# Shaping a minibinder against an SprT-like protein

The target was an SprT-like domain-containing protein from Alphaproteobacteria. The site lay across its N-terminal segment, the neighbouring strands and loops, and parts of the flanking helices.

Target sequence: MDRVIWCDKGWQPMYFGFCPSEKAWKKEVKRLGHIDAEYPTNAGTCTVFHETKGWGECILVTIADGAESERNMLEIVGLLVHEATHVWQYILKHMGEKSPSAEFEAYSMQAISMALVQAFDKTRGLPK

Starting minibinder, 64 residues: SNYEEVEIEFKGRTYVARTPKGSNFYFIGQKVGEKIDEQFFSIDDDEEVDELYKKADEAVEKVN

Here is the predicted structure of the unmutated complex.
């Protein structure tokens, strides 16, 4: 699948999503009003878009092209959890929250990580 | 709330677009029971996803 998968806003104050490819990136950043945003090339990247046509801030996570041929499932999940931490940090910053409770942080990281892993699997497929 | 919700029927499934008031932009998810699934796991075909977005564009334009 060659489109950004957005995760439900739910309790989070901003949308975050997973972008599987440069083609999906170009489509979505145009829709977001950020047509000049460059597709990231790092192993994992968390990109914040500050003005998205009435939604304010939203976040896209990318994993470098070809990662699933160079890394096993656990390594890719590890990268996605790494990016999930950045997503959580941006959400906290957006909320002005400096000291989340331990349980709030733990369940939030679980939800964000699961959403990103599911989106990666749906679009690019986790390696065995 | 600062957004509208617009239901879209597409190929036997219900989708909900959430759109800020006064904007053509939206986020869309599949309605599954009482929840909106933020990820389109039921559509694997890129052309079907493009068709859904086309219908959602039209539906959102009507309410904004």
């Amino acid at each position: 699948m060659d489109r950004v998968i957005w995760c439900d806003k739910g309790w989070q104050p901003m949308y975050f999503g997973f972008c599987p490819s440069e083609k999906a990136w170009k489509k979505e950043v145009k829709r977001l009003g950020h047509i000049d945003a460059e597709y990231p090339t790092n192993a994992g990247t968390c990109t914040v878009f500050h003005e998205t046509k009435g939604w304010g801030e939203c976040i896209l996570v990318t994993i470098a092209d070809g990662a699933e041929s160079e890394r096993n499932m656990l390594e890719i999940v590890g990268l996605l959890v790494h990016e999930a931490t950045h997503v959580w940090q941006y959400i906290l910053k957006h909320m002005g929250e400096k000291s989340p409770s331990a349980e709030f942080e733990a369940y939030s990281m679980q939800a964000i990580s699961m959403a990103l892993v599911q989106a990666f699997d749906k679009t690019r497929g986790l390696p065995k | 709330s600062n957004y509208e919700e617009v239901e879209i029927e597409f190929k036997g499934r219900t989708y909900v677009a959430r759109t800020p008031k006064g904007s053509n932009f939206y986020f869309i998810g599949q309605k599954v029971g009482e929840k909106i699934d933020e990820q389109f796991f039921s559509i694997d075909d890129d052309e079907e996803v493009d068709e859904l977005y086309k219908k959602a564009d039209e539906a959102v334009e009507k309410v904004n």

All structures and outcomes here came from computation, not from experiment. Each mutant was made from the best design so far, called the baseline, and compared with it. The first baseline was the starting design, which could not be placed reliably on the target.

## The binder's loops and first helix

Where Ile43Asp was made, the binder's predicted affinity slipped. The replacement put a negative charge in place of a branched hydrocarbon in a binder loop. Neither version had a dependable position on the target, so contacts could not explain the loss, and Ile43 stayed.

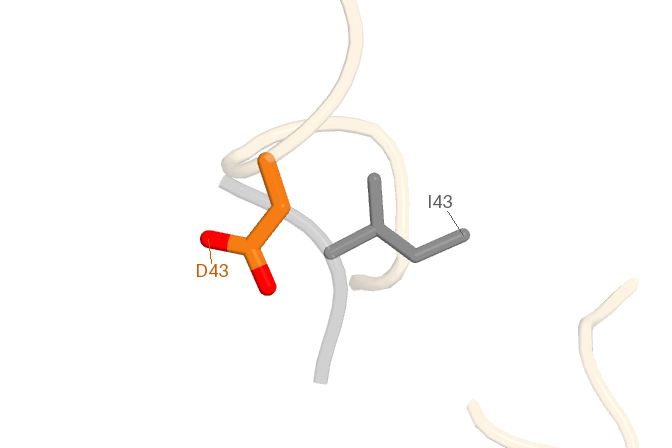
Ile43Asp, with the old side chain gray and the new one orange; target residues, blue in the close-ups, were too distant to be drawn here. Throughout, dashed lines are the polar contacts of just the one model drawn; only those that persist from model to model count as bonds in the text.

With Phe25Asp, the binder's engagement with the target was likely to be impaired. An aromatic ring in another loop became a small carboxylate, which offers less nonpolar surface and is costly to bury. The binding arrangement remained uncertain, leaving that explanation a guess, and the replacement was dropped.

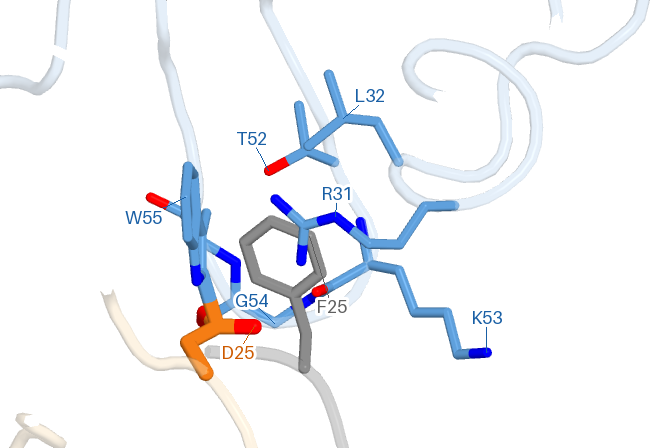
Phe25Asp, with target Arg31, Leu32 and the stretch from Thr52 to Trp55.

Per the model, Tyr53Ala probably lowered affinity for the target. Alanine generally suits a helix, but here it removed a large ring from the binder's first helix. Without a trustworthy complex, it was unclear whether that ring served the fold or the interface. Tyr53 was retained.

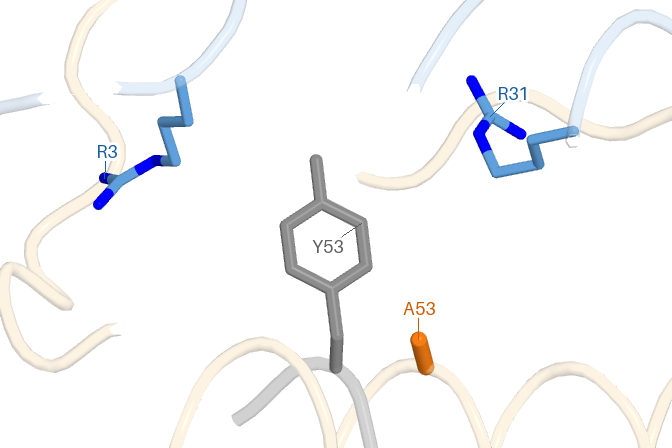
Tyr53Ala, with target Arg3 and Arg31.

Compared with the baseline, the binder carrying Phe40Leu showed a large gain in predicted affinity. The complex now took on a well-defined arrangement, in which the backbone of this binder loop residue formed a hydrogen bond to target Arg3. Since the contact used the backbone, the side chain's benefit was probably indirect: the smaller leucine may have let the loop settle where a rigid ring could not. This mutant became the baseline.

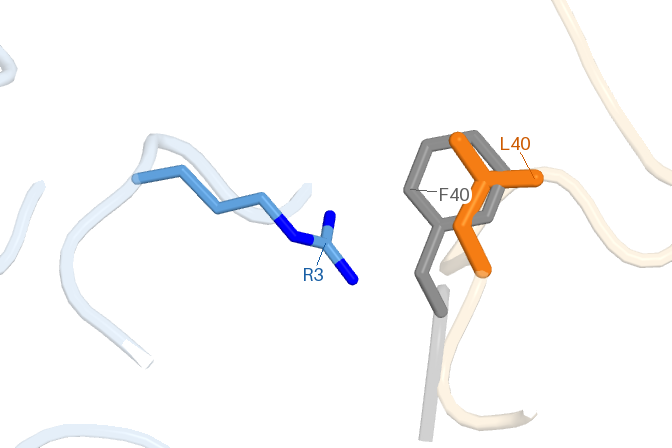
Phe40Leu, with target Arg3.

## Around target Arg31 and Trp55

Tyr26Phe was likely an improvement. With or without its hydroxyl, this binder loop residue made a backbone hydrogen bond to target Arg31. The differences appeared elsewhere: binder Arg18 gained a hydrogen bond to target Tyr15, and binder Phe25 and Phe27 came to rest against target Thr52 and Cys58, respectively. Binder Gln39 lost its backbone hydrogen bond to target Arg3. A less polar ring may have helped its aromatic neighbours sit more closely, and Phe26 was carried forward with Leu40.

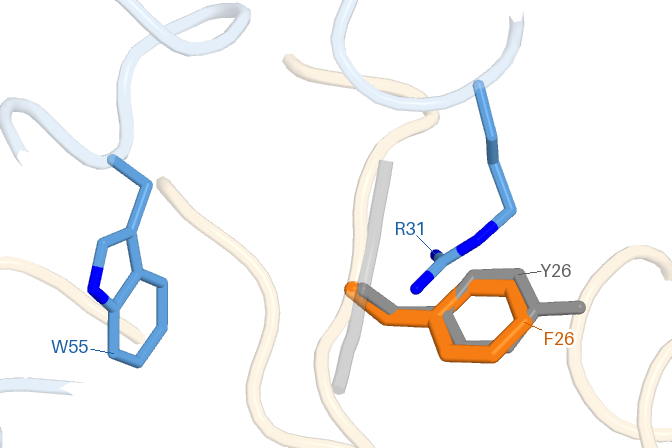
Tyr26Phe, with target Arg31 and Trp55.

Checked in silico, Phe25Lys looked like a major downgrade. The binder's phenylalanine had lain against target Arg31, Leu32, Thr52, Lys53 and Trp55, whereas lysine kept only Leu32. Farther away, binder Glu38 left target Tyr15, and the backbone-to-backbone hydrogen bond between binder Gln39 and target Trp6 disappeared. Together with the earlier aspartate, this suggested that a charged side chain of either sign was a poor substitute for a broad ring spanning the patch. Phe25 stayed.

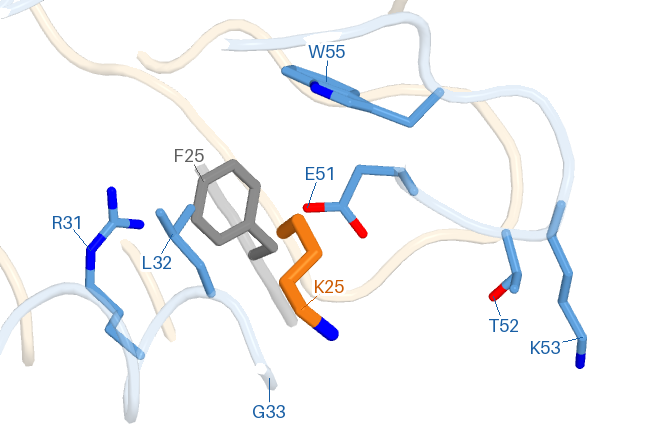
Phe25Lys, with target residues including Arg31, Leu32, Thr52, Lys53 and Trp55.

## Facing target Arg3

Where Val49Met was made, modelled affinity fell steeply. Valine, in the binder's first helix, had rested on target Arg3, and methionine reached target Met1 as well. New hydrogen bonds joined binder Gln39 to the backbone of target Ala115, and the backbones of binder Phe41 and Ile43 to target Lys122. However, binder Phe25, Phe27 and Glu38 lost their respective contacts with target Thr52, Cys58 and Tyr15. The longer side chain seemed to add contacts on one side of the interface at the expense of the other, and it was not kept.

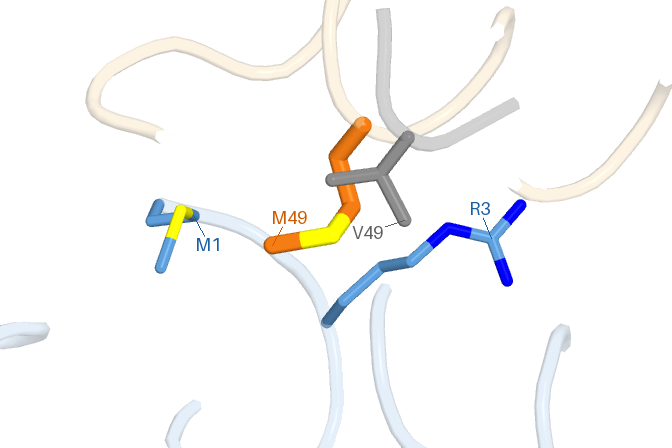
Val49Met, with target Met1 and Arg3.

With Val49Glu, engagement was expected to be severely impaired. A glutamate near target Arg3 could in principle form a salt bridge, yet the binder no longer had a dependable placement at all. The nearby opposite charge apparently could not compensate for losing valine's compact, nonpolar shape. The baseline stood.

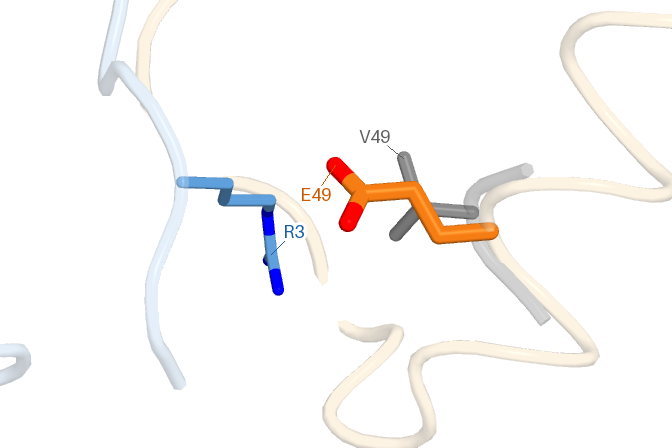
Val49Glu, laid onto the baseline's pose, with target Arg3.

Per the model, Val49Arg probably lowered affinity a great deal. The new arginine still touched target Arg3, but brought its positive charge close to both that residue and target Lys27. The binder shifted, its Phe25 and Phe27 parting from target Thr52 and Cys58, and its Gln39 losing the backbone pairing with target Trp6. Repulsion plausibly contributed, although the feature shared by methionine, glutamate and arginine was their greater length. Val49 remained.

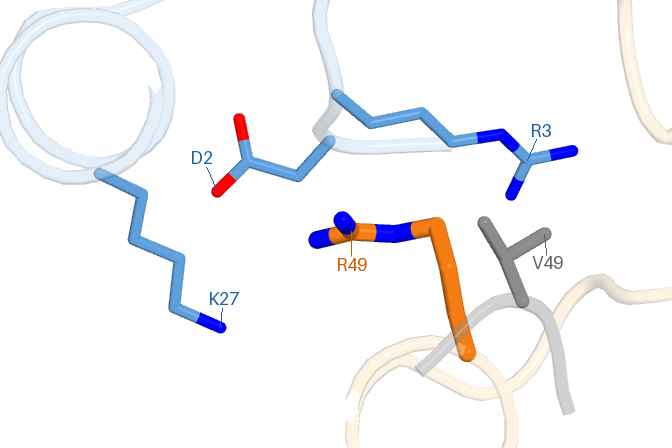
Val49Arg, with target Asp2, Arg3 and Lys27.

Relative to the baseline, the binder carrying Ile43Trp showed a large loss of computed affinity. Isoleucine had formed a backbone hydrogen bond to target Arg3, while the tryptophan mutant could not be positioned with confidence. A residue that bonds through its backbone can still depend on its side chain to shape the loop, and the bulky indole may have disturbed that shape. It was discarded.

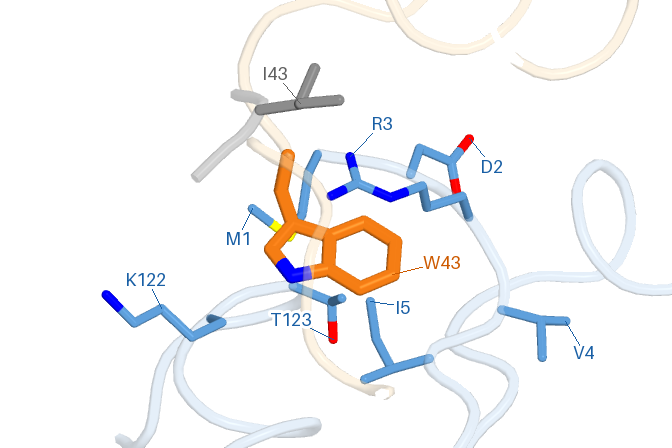
Ile43Trp, superimposed on the baseline's pose, with target Met1 to Ile5, Lys122 and Thr123.

## Along target Lys53 to Cys58

Asn24Gln was likely a wash. The asparagine in this binder loop had only grazed target Lys53, and glutamine, the same amide on a longer arm, found no lasting partner. Binder Phe25 lost touch with target Thr52 without evident cost. Position 24 thus seemed peripheral, and the baseline kept its asparagine.

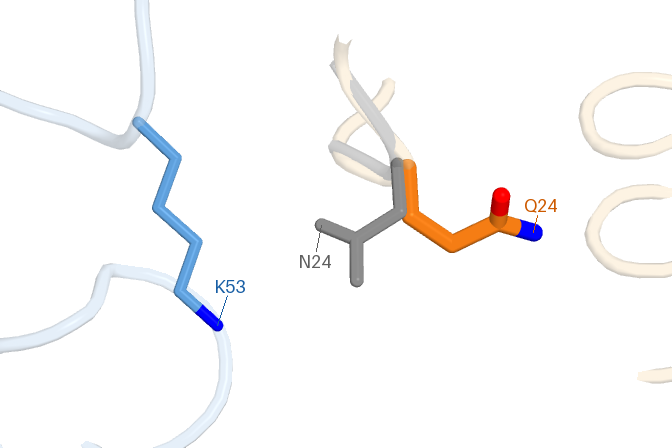
Asn24Gln, with target Lys53.

Examined by computation, Phe27Asp looked like a severe downgrade. From the binder's third strand, the phenylalanine had nestled among target Trp6, Tyr15, Trp55 and Cys58. With aspartate, no reliable complex emerged. That largely aromatic patch would offer a carboxylate little in return for the water it must shed, which probably explained the result. Phe27 was retained.

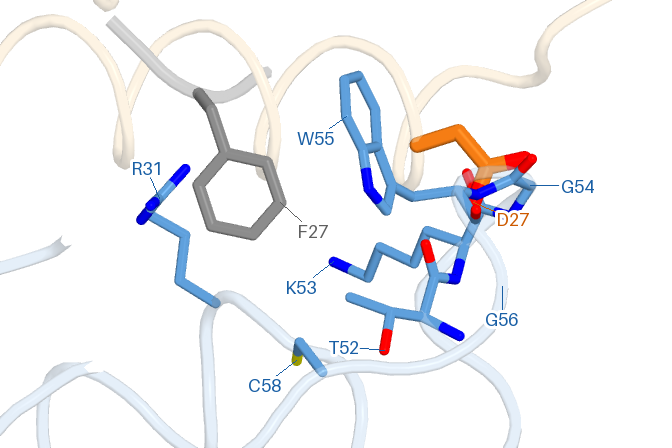
Phe27Asp, laid onto the baseline's pose, with target Arg31, Thr52 to Gly56, and Cys58.

## Beside the target's N-terminal strand

Where Glu38Val was made, predicted affinity climbed. The glutamate in this binder loop had touched target Asp8 and Tyr15, holding its negative charge close to that of Asp8. Valine kept both contacts and added target Trp6 and Cys7, although binder Gln39 lost its backbone pairing with Trp6. Relief of repulsion and better nonpolar packing may both have helped, and this replacement could not separate them. Val38 joined the baseline.

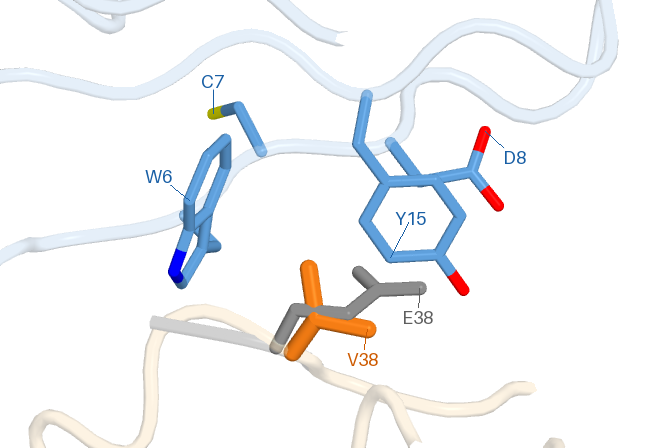
Glu38Val, with target Trp6, Cys7, Asp8 and Tyr15.

Once the binder took on Phe41Glu, its engagement was predicted to weaken. The ring of this loop residue had contacted target Met1, Ile5, Gln118 and Lys122, bridging the N-terminus and a helix. Glutamate offered only a hydrogen bond to Gln118, and binder Leu40 and Ile43 both lost their backbone hydrogen bonds to target Arg3. The ring therefore appeared to anchor the surrounding loop, and it stayed.

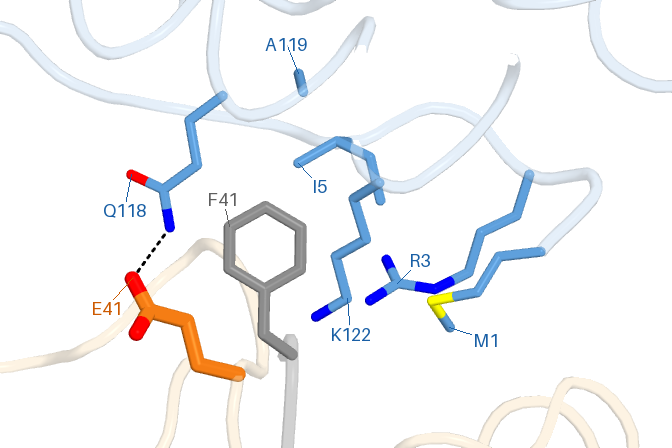
Phe41Glu, with target Met1, Arg3, Ile5, Gln118, Ala119 and Lys122.

According to the model, Ile43Tyr probably cut affinity sharply. Isoleucine's backbone had bonded to target Arg3, but tyrosine, like tryptophan, left the binder without a credible placement. Since aspartate had also fared poorly in the starting design, the position seemed to prefer a moderately sized aliphatic side chain to either a large ring or an acid. The baseline was unchanged.

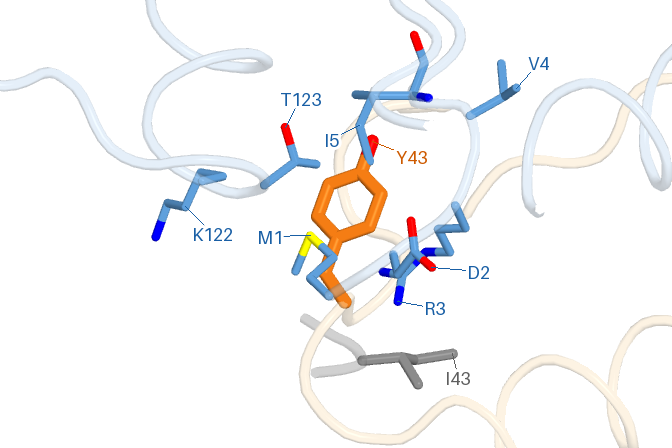
Ile43Tyr, overlaid on the baseline's pose, with target Met1 to Ile5, Lys122 and Thr123.

## Across target Arg31, Tyr15 and Trp55

Compared with the baseline, the binder carrying Phe26Asp showed a large loss of predicted affinity. Phenylalanine had made a backbone hydrogen bond to target Arg31. Aspartate had the same backbone atoms, yet the arrangement of the complex became uncertain. The order of preference, phenylalanine over tyrosine and well over aspartate, suggested that a nonpolar ring helped organize this loop. Phe26 was kept.

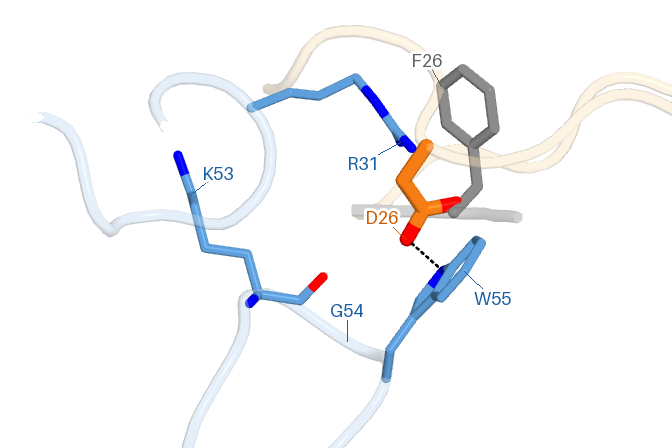
Phe26Asp, laid onto the baseline's pose, with target Arg31, Lys53, Gly54 and Trp55.

Val38Leu was likely neither an improvement nor a setback. Leucine preserved valine's contacts with target Trp6, Asp8 and Tyr15, but not Cys7. Binder Gln39 regained backbone hydrogen bonds to target Arg3 and Trp6, while binder Ile43 lost its own to Arg3. These changes may have balanced out, with either uncharged aliphatic residue suiting the patch. Valine remained in the baseline.

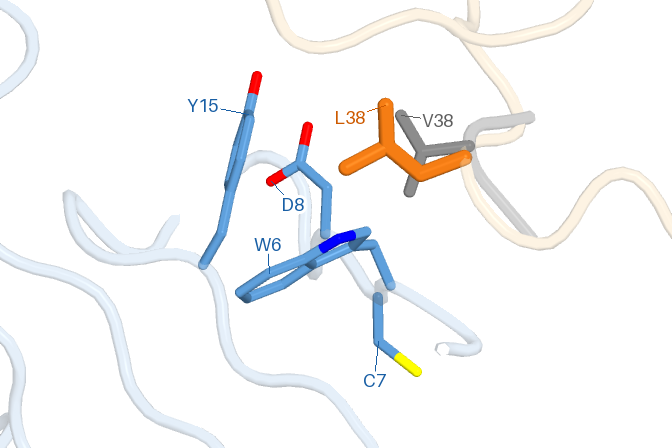
Val38Leu, with target Trp6, Cys7, Asp8 and Tyr15.

Tested in silico, Pro20Gln looked like a downgrade. Proline, in the binder's second strand, had lain against target Gly54 and Trp55. Glutamine still touched Trp55 and added a hydrogen bond to its backbone, but the Gly54 contact vanished, as did that between binder Phe25 and target Lys53. The new bond apparently did not repay the loss of proline's compact, rigid fit, and Pro20 stayed.

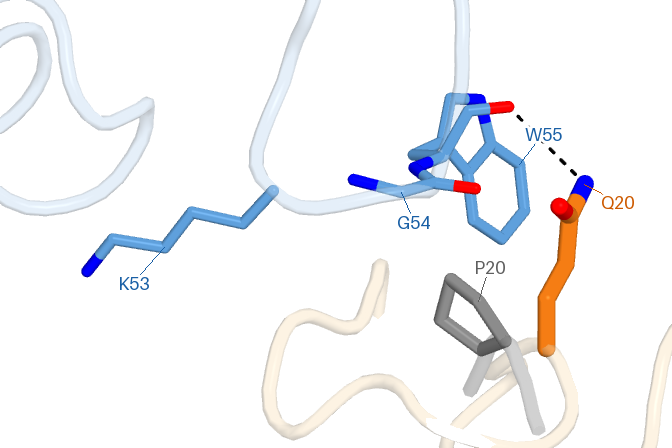
Pro20Gln, with target Lys53, Gly54 and Trp55.

## The whole interface

The best design overall was Tyr26Phe+Glu38Val+Phe40Leu. It was predicted to bind far better than the starting design, with a confidently modelled interface.

Final sequence: SNYEEVEIEFKGRTYVARTPKGSNFFFIGQKVGEKIDVQLFSIDDDEEVDELYKKADEAVEKVN

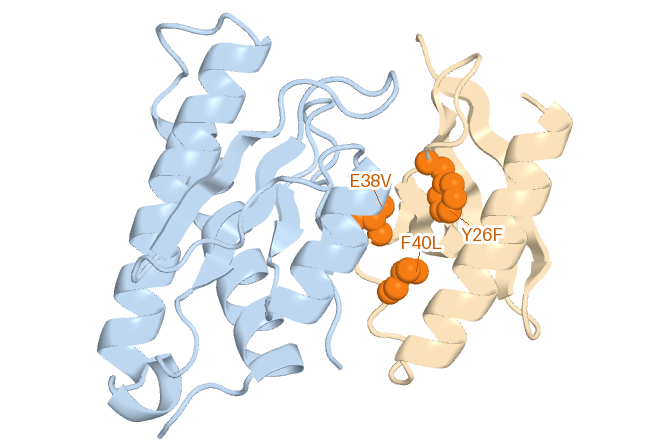
The final complex, with the target pale blue, the binder pale orange and the side chains that differ from the start as orange spheres.

The predictions favored a binder that met this target with well-fitted nonpolar side chains. Binder Phe25 covered the surface between target Arg31 and Trp55, binder Phe27 occupied the aromatic patch around target Trp6 and Tyr15, and binder Phe41 linked the target's N-terminus to its Gln118 and Lys122. Smaller nonpolar residues suited the binder positions around them: proline at 20, valine or leucine at 38, and valine at 49. Where the binder bonded through its backbone, side chains still mattered, with phenylalanine preferred at 26, leucine at 40 and isoleucine at 43.

The final model also placed binder Tyr53 against target Arg31, and showed salt bridges from binder Arg18, Asp46 and Asp50 to target Asp8, Arg3 and Lys27, respectively, though no replacement tested those pairs.

In the binder, the predictions argued against charges in place of the interface phenylalanines, an acid at 38 beside target Asp8, longer side chains at 49, large rings or an acid at 43, glutamine at 20 and alanine at 53. At positions 20 and 41, they favored keeping a close nonpolar fit over trading it for a new hydrogen bond.